The binder covers a patch of β-strands and neighbouring loops on a bacterial cyclic nucleotide-binding domain-containing protein. It is a nanobody, and it reaches this surface with its CDR3 loop.

Target: MVDFSAEMQRVCLPFLNEQETRVLLNGMVSISVQSGGGLYSLDDPADCLYLIVSGRIAVRKKTGFGDRMQVVALLDPGAPVGEGGLLPGHLRGATLTAVADSRLLALSRQSFDELSAADPALALKLVKWLMGRVSLRLRENSERLAHVL

Starting nanobody: QVQLVESGGGSVQAGGSLRLSCAASGRTSSIGSMAWFRQAPGKERENVAVIIQSDGRTYYAESVKGRFTISRDNAKNTVYLQMNSLKPEDTAVYYCAASKITIYGPAPRPLYDYWGQGTQVTVSS

Computed backbone of the complex, before any changes:
């Protein structure tokens, strides 16, 4: 069982009440990645969603400068990462490394599928929240693209 | 890179015991967690035990808690799984696994970077 404070609930899972949080956390595992360590690499199979509880994660992608990887985003506590891992057949679109010692919660696709069968209302809340985060990210990226066109 | 080699599998009657070993070699200083997984025919591979390399903390799946014990011998770079009170449903191929990150509980396969070839455990009734 994952140890989770009320403060961490407000930061990471603000859309859930206390009971819903306990049910979701029961399907998750806590992990840590030391500063400089990798969470996952570009083109790895995507099988888990992560939630950042503490620390900071750098998103690294190849740009137009040879084979060099560039940091294109920094992710803070409360950010979901790798939501495509809840869907079958997806690959990681970037390499993620910890900039500081970081704690995360991992929800595997298998655990999410089990949650969906046992508590579909809670699974729907999570999916709606994730869809909202993805929609916002898409809107921001589209706005940036419109400024350069 | 890290190589993992399991040994100690075999056949035993229900109620019996077996001890599995997993020898690690290569760049073992990079390992944050080691684990045992098992896979019965037609079933998904499941994590049964985890040990944290930095401090020796252990975690177990509910199905084996109280019967299985994961441990390590740092001098030999070896992790063990002591399996007691074995049941026919414990019959599976057992795999040793290692991860570069620290994992605080049973976790799915994708969190593990290195895998052994597996060793068969058969528990007859």
């Amino acid at each position: 069982m994952v140890d989770f404070s009320a403060e961490m609930q407000r930061v990471c899972l603000p859309f859930l009440n206390e009971q819903e949080t306990r049910v979701l956390l029961n399907g998750m595992v806590s992990i840590s990645v030391q500063s400089g360590g990798g969470l996952y690499s570009l083109d790895d199979p995507a099988d888990c969603l992560y939630l950042i509880v503490s620390g900071r994660i750098a998103v690294r992608k190849k740009t137009g400068f040879g084979d060099r990887m560039q940091v294109v985003a920094l992710l803070d506590p409360g950010a979901p990462v790798g939501e495509g891992g809840l869907l079958p057949g997806h690959l990681r679109g970037a390499t993620l490394t910890a900039v500081a010692d970081s704690r995360l919660l991992a929800l595997s696709r298998q655990s999410f599928d089990e949650l969906s069968a046992a508590d579909p209302a809670l699974a729907l809340k999570l999916v709606k929240w994730l869809m909202g985060r993805v929609s916002l990210r898409l809107r921001e990226n589209s706005e940036r693209l419109a400024h350069v066109l | 890179q890290v190589q993992l080699v399991e040994s100690g599998g075999g056949s035993v009657q229900a109620g019996g015991s077996l001890r599995l070993s997993c020898a690690a070699s290569g760049r073992t200083s990079s390992i944050g967690s080691m684990a045992w997984f098992r896979q019965a025919p037609g079933k998904e591979r499941e994590n049964v035990a985890v040990i944290i390399q930095s401090d020796g903390r252990t975690y177990y799946a509910e199905s084996v808690k109280g019967r299985f014990t994961i441990s390590r011998d740092n001098a030999k770079n070896t992790v063990y799984l002591q399996m007691n009170s074995l049941k026919p449903e414990d019959t599976a191929v057992y795999y040793c696994a290692a991860s570069k990150i620290t994992i605080y509980g049973p976790a799915p396969r994708p969190l593990y970077d290195y895998w052994g070839q597996g060793t068969q455990v058969t528990v007859s009734s």

Numbering runs sequentially along each chain, without an antibody scheme. All structures and outcomes here are computed predictions, unverified by experiment. Each candidate is compared with the parent sequence, the best design so far. Substitutions are always in the binder, and in CDR3 unless noted.

Problem: Ile101 rests on target Ile31, and Leu111 on target Tyr50. Tyr104 lies against target Ser30, Ile31, Ser32 and Arg103, hydrogen-bonding to both serines. Would Ile101 to Gln, Tyr104 to Met and Leu111 to Pro together strengthen the grip?

Solution: No, the predicted grip is far weaker, with no reliable pose. Several nonpolar contacts change at once, so no one substitution can be blamed.

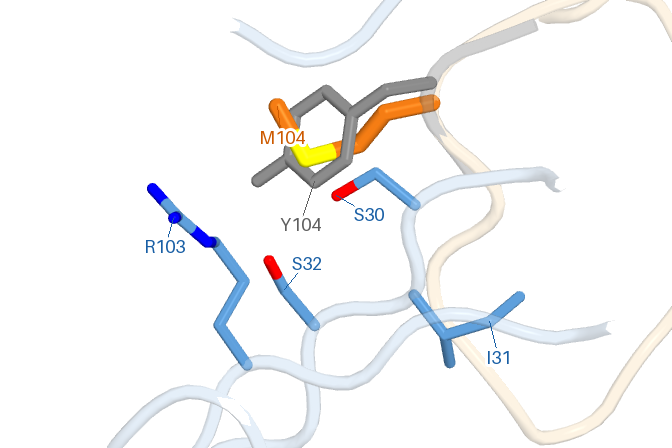
Tyr104 to Met beside target Ser30, Ile31, Ser32 and Arg103, with the old side chain gray, the new orange and target residues blue. In every panel, a dashed line is a polar contact in that particular model; the text follows the consensus of the predictions, so the two can differ.

Problem: Pro108 sits against target Ser108. Claim: the Pro108 to Arg variant binds better than its parent. Agree or disagree?

Solution: Disagree; it is predicted to bind much worse and finds no convincing placement. Proline's compact ring may hold the loop in a shape that long, flexible arginine cannot maintain.

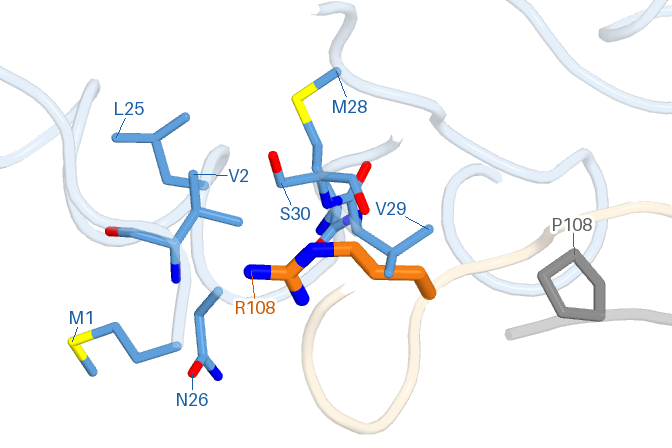
Pro108 to Arg, overlaid on the parent's pose, near target Met28, Val29 and Ser30.

Problem: Thr102 and Tyr104 form backbone hydrogen bonds with target Ser32 and Ser30 respectively, while Gly105 grazes target Val29. Categorise Thr102 to Phe, Tyr104 to Arg and Gly105 to Tyr, taken together: affinity-enhancing, affinity-reducing or affinity-neutral.

Solution: Strongly affinity-reducing in the model, which leaves the pose uncertain. Added bulk and charge may disrupt the pairing of the two backbones.

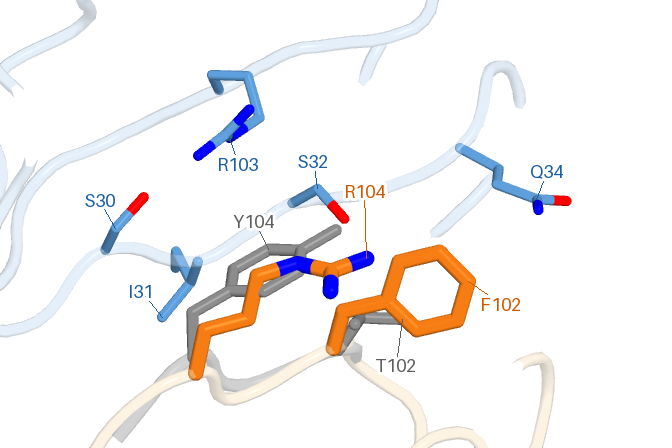
Tyr104 to Arg and Thr102 to Phe, overlaid on the parent's pose, near target Ser30, Ser32 and Gln34.

Problem: Tyr104 spans target Ser30 to Ser32 and reaches target Arg103. Is Tyr104 to Val alone likely to strengthen binding?

Solution: No, predicted binding falls sharply, and no dependable pose emerges. Valine is probably too short to cover this stretch, and its side chain cannot hydrogen-bond.

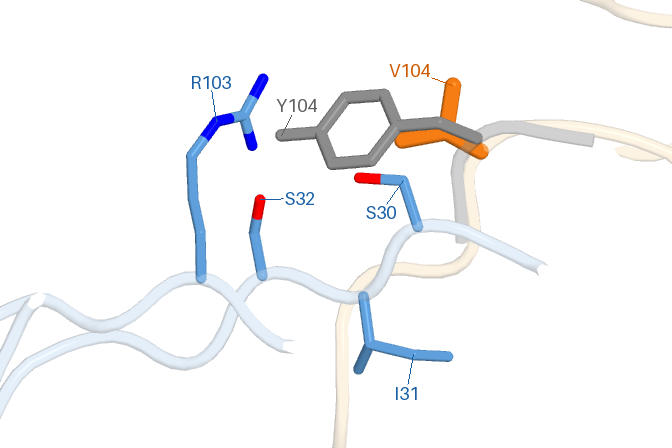
Tyr104 to Val beside target Ser30, Ile31, Ser32 and Arg103.

Problem: Could you say whether Tyr104 to Leu, replacing the same ring on the target strand, is favourable for binding?

Solution: No, it is predicted to be unfavourable. Leucine keeps the backbone bond and packing with target Ser30, but loses target Ile31, Ser32 and Arg103. A greasy side chain alone seems insufficient on this partly polar surface.

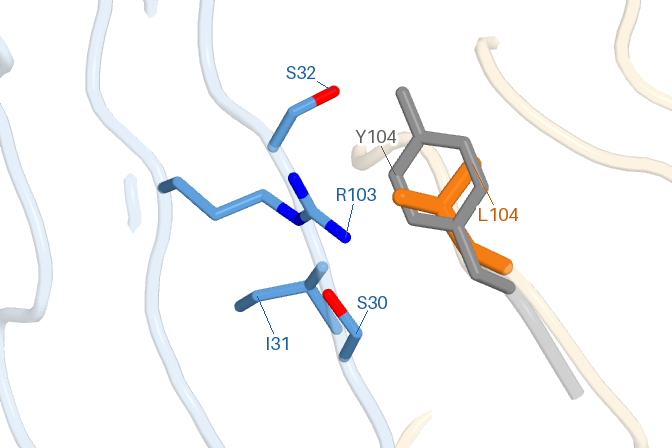
Tyr104 to Leu beside target Ser30, Ile31, Ser32 and Arg103.

Problem: Pro110 leans on target Asp47. Would Pro110 to Gln tighten the binder's hold?

Solution: No, predicted binding stays roughly where it was, and the parent is kept. Glutamine also leans on Asp47, suggesting that this contact does not require a proline ring.

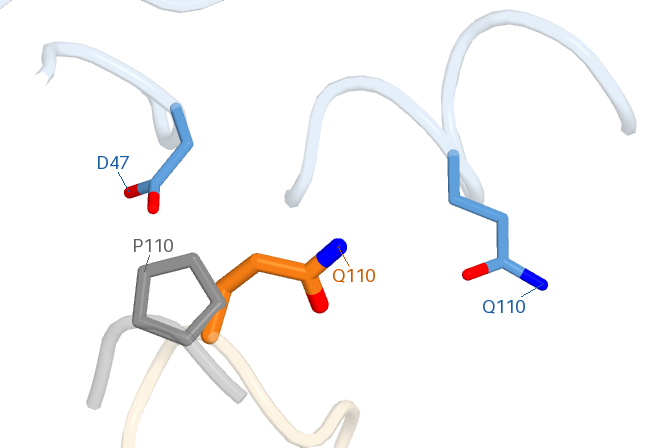
Pro110 to Gln near target Asp47 and Gln110.

Problem: Gly105 and Pro106 skim target Val29, and Pro110 meets target Asp47. Claim: Gly105 to Ala, Pro106 to Ser and Pro110 to Lys make a better binder. Agree or disagree?

Solution: Disagree; modelled binding is far worse, without a settled pose. Lysine could in principle pair with aspartate, but replacing a glycine and two prolines may reshape the loop.

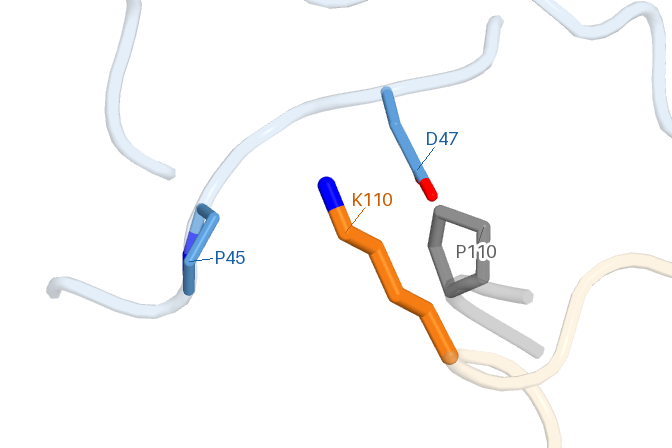
Pro110 to Lys near target Pro45 and Asp47.

Problem: Thr102 bonds to target Ser32 through the backbone. Is Thr102 to Ile affinity-enhancing, affinity-reducing or affinity-neutral?

Solution: Affinity-neutral by prediction, so threonine stays. Isoleucine retains the bond and adds packing against Ser32. Both residues are β-branched and suit an extended backbone, which may explain the tolerance.

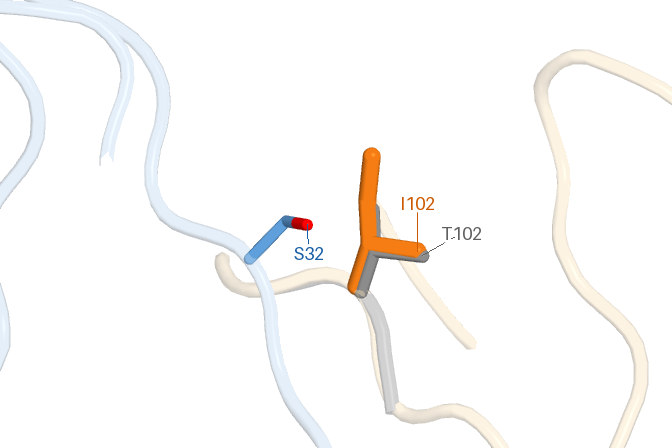
Thr102 to Ile beside target Ser32.

Problem: Tyr112 has no lasting contact with the target. Is Tyr112 to Phe likely to strengthen binding?

Solution: Yes, the model favours it, and this candidate becomes the parent sequence. Phenylalanine, which lacks tyrosine's hydroxyl, makes no lasting contact either, so the contacts do not explain the gain.

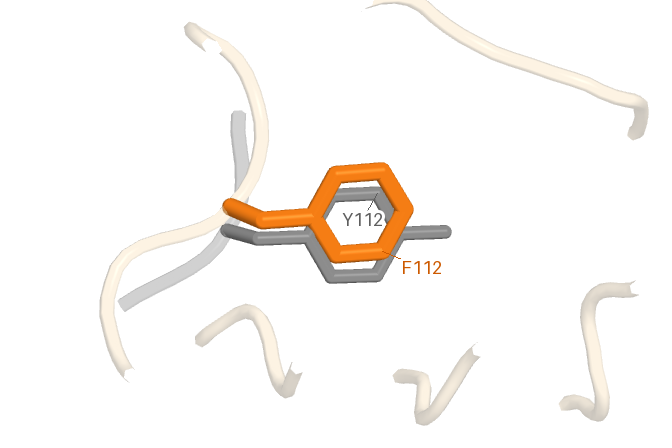
Tyr112 to Phe, with no target residue close enough to draw.

Problem: Lys100 has no steady partner on the target, while Pro108 touches target Ser108 and Pro110 touches target Asp47. Are Lys100 to Pro, Pro108 to Ser and Pro110 to Gly a favourable set?

Solution: No, they are predicted to be highly unfavourable, and the binder cannot be placed reliably. Removing two prolines and introducing another may alter the loop's path.

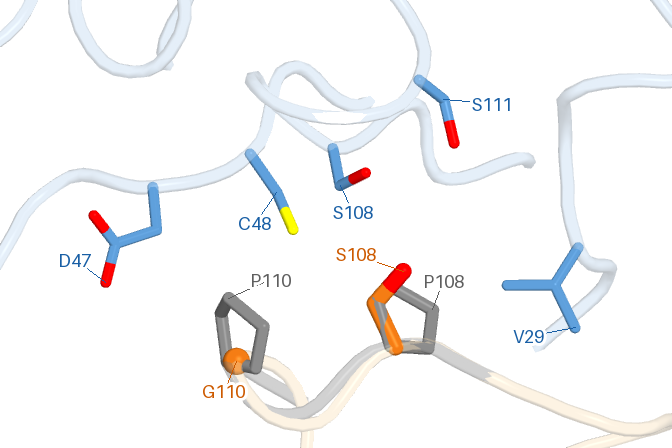
Pro108 to Ser and Pro110 to Gly, overlaid on the parent's pose, near target Asp47, Cys48 and Ser108.

Problem: Would Pro108 to Asp, at the contact with target Ser108, strengthen the grip?

Solution: No, the modelled grip weakens greatly, with no trustworthy pose. Aspartate can accept hydrogen bonds from serine, but losing the rigid ring and bringing charge into the interface probably cost more.

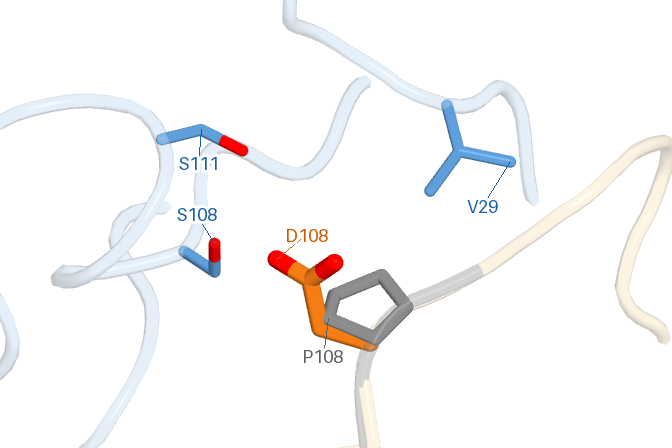
Pro108 to Asp, overlaid on the parent's pose, near target Val29, Ser108 and Ser111.

Problem: In the current parent, Tyr104 covers target Ser30, Ile31 and Ser32 and hydrogen-bonds to both serines. Claim: the Tyr104 to His variant is a better binder. Agree or disagree?

Solution: Agree, it is predicted to bind better and becomes the parent sequence. Histidine preserves all these contacts. Unlike valine or leucine, it offers a flat ring with hydrogen-bonding atoms, which seems to suit this strand. The contacts do not show why it surpasses tyrosine.

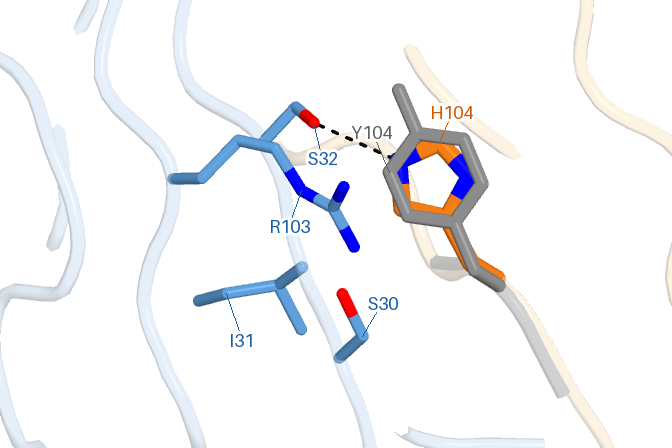
Tyr104 to His beside target Ser30, Ile31, Ser32 and Arg103.

Problem: Pro108 still rests on target Ser108. How would you categorise the effect of Pro108 to Asn on affinity?

Solution: Affinity-reducing in the model. Asparagine hydrogen-bonds to target Ser108 and Ser111, and binder His104 gains contact with target Arg103. These additions apparently cannot replace proline's fit or rigidity.

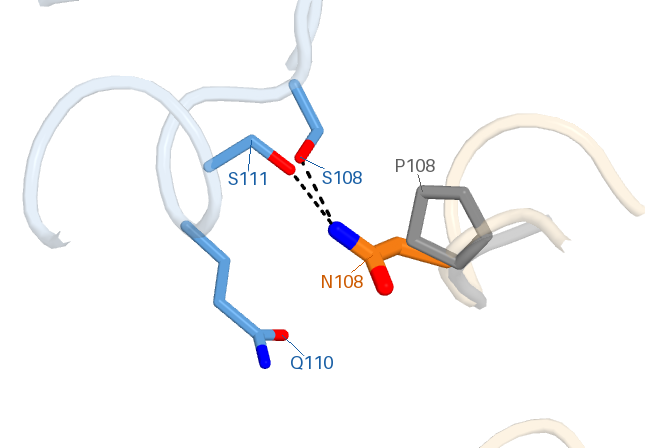
Pro108 to Asn near target Ser108, Gln110 and Ser111.

Problem: Binder Gly32, in CDR1, has no persistent target contact. Ile101 now touches target Ile31, Val33 and Leu39, and Ala107 touches target Val29. Are Gly32 to Ser, Ile101 to Val and Ala107 to Gly likely to strengthen binding?

Solution: Yes, predicted binding improves, and all three pass into the parent sequence. The new serine makes no steady contact, Val101 keeps Ile31 and Val33 but not Leu39, and Gly107 only brushes Val29. Binder Ile103 gains packing on target Ile31, while Leu111 loses target Cys48. Smaller side chains may let the loop settle differently, but no single substitution can be credited.

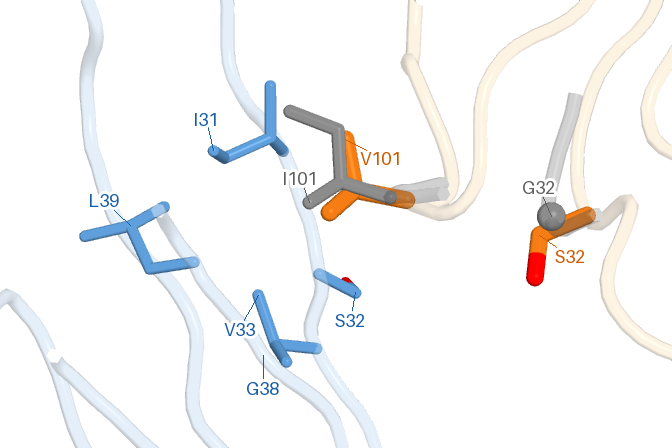
Ile101 to Val and Gly32 to Ser, with target Ile31, Val33 and Leu39.

Problem: Leu111 nestles against target Tyr50 and Ala106. Could you say whether Leu111 to Gln is favourable?

Solution: No, the prediction is strongly unfavourable. Glutamine only grazes target Cys48 and Tyr50, and binder Pro110 loses its packing on Cys48. A polar amide is probably a poor match for this hydrophobic patch.

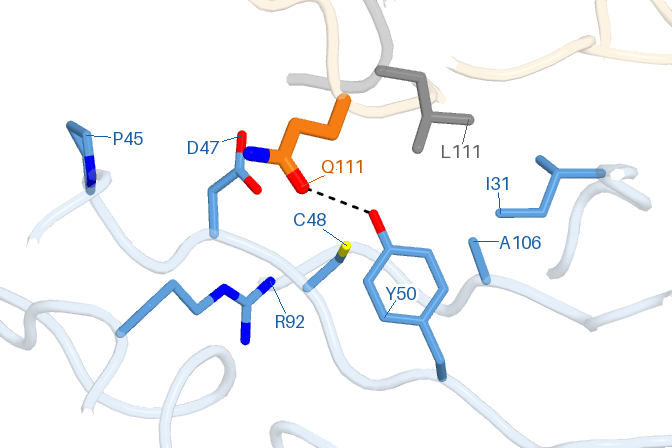
Leu111 to Gln near target Cys48, Tyr50 and Ala106.

Problem: Ile103 contacts target Ile31, Pro108 target Ser108, and Pro110 target Asp47 and Cys48. Would Ile103 to Tyr, Pro108 to His and Pro110 to Asn improve the grip?

Solution: No, the predicted grip is much weaker and the pose unresolved. Losing Pro108 may be enough, given the single substitutions there, although the other changes could contribute.

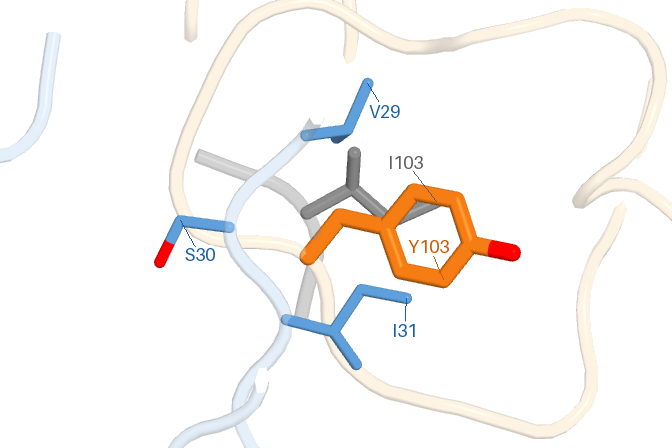
Ile103 to Tyr near target Val29, Ser30 and Ile31.

Problem: Val101 meets target Ile31 and Val33, His104 lines target Ser30 to Ser32, and Leu111 meets target Tyr50 and Ala106. Claim: Val101 to Ile, His104 to Thr and Leu111 to Tyr give a better binder. Agree or disagree?

Solution: Disagree; it is expected to bind far worse, with no credible placement. Threonine lacks a ring and tyrosine may crowd leucine's site, but their effects cannot be separated.

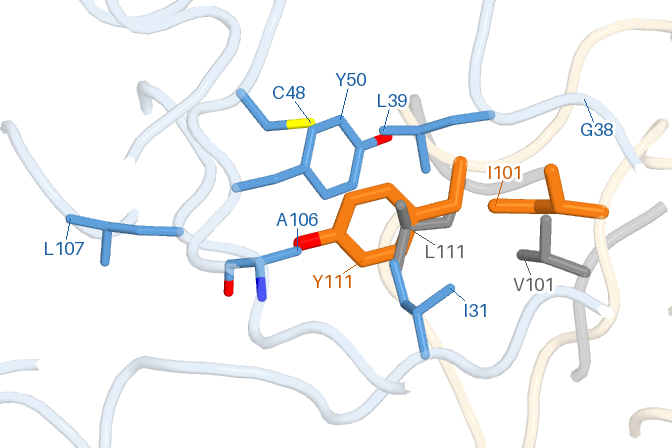
Leu111 to Tyr and Val101 to Ile near target Ile31, Cys48, Tyr50 and Ala106.

Problem: Ile103 lies on target Ile31, Gly105 skims target Val29, and Leu111 sits against target Tyr50 and Ala106. Categorise the combined effect on affinity of Ile103 to Trp, Gly105 to Tyr and Leu111 to Met.

Solution: Heavily affinity-reducing by prediction, with no clear pose. Two large new rings may keep the loop from lying close to the strand, though methionine's part is unknown.

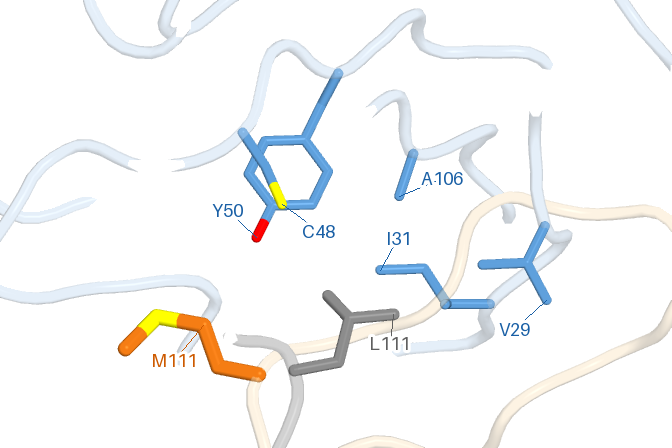
Leu111 to Met, overlaid on the parent's pose, near target Cys48, Tyr50 and Ala106.

The best design overall carries Gly32 to Ser, Ile101 to Val, Tyr104 to His, Ala107 to Gly and Tyr112 to Phe. It is predicted to bind far better than the starting nanobody, with a confidently modelled interface.

Final sequence: QVQLVESGGGSVQAGGSLRLSCAASGRTSSISSMAWFRQAPGKERENVAVIIQSDGRTYYAESVKGRFTISRDNAKNTVYLQMNSLKPEDTAVYYCAASKVTIHGPGPRPLFDYWGQGTQVTVSS

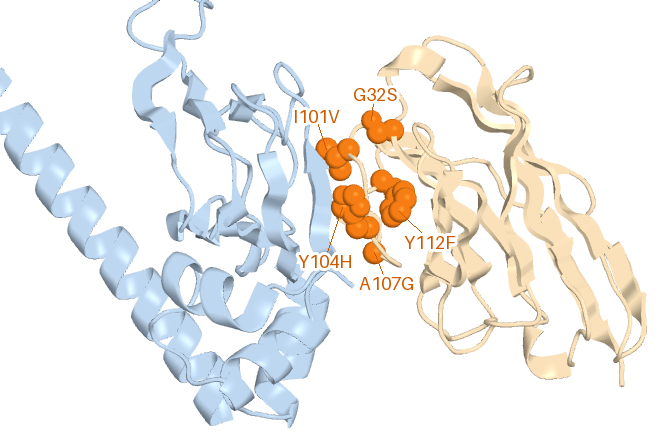
The final complex, with the target pale blue, the binder pale orange and side chains that differ from the start as orange spheres.

For this target, the predictions favour a loop whose backbone pairs with the strand, from binder Thr102 to target Ser32 and from binder His104 to target Ser30. Position 104 prefers a flat, hydrogen-bonding ring, histidine above tyrosine. Branched nonpolar residues at 101 and 103 cover target Ile31, with 101 also reaching target Val33. Proline suits position 108 against target Ser108, and leucine suits 111 against target Tyr50 and Ala106. Phenylalanine is preferred at 112 despite making no steady contact, while 102 tolerates isoleucine and 110 tolerates glutamine.

The predictions argue against aliphatic side chains at 104, charged or polar replacements for Pro108, and a polar amide at 111. Large rings at 102, 103 or 105 also look risky, though they appear only alongside other substitutions.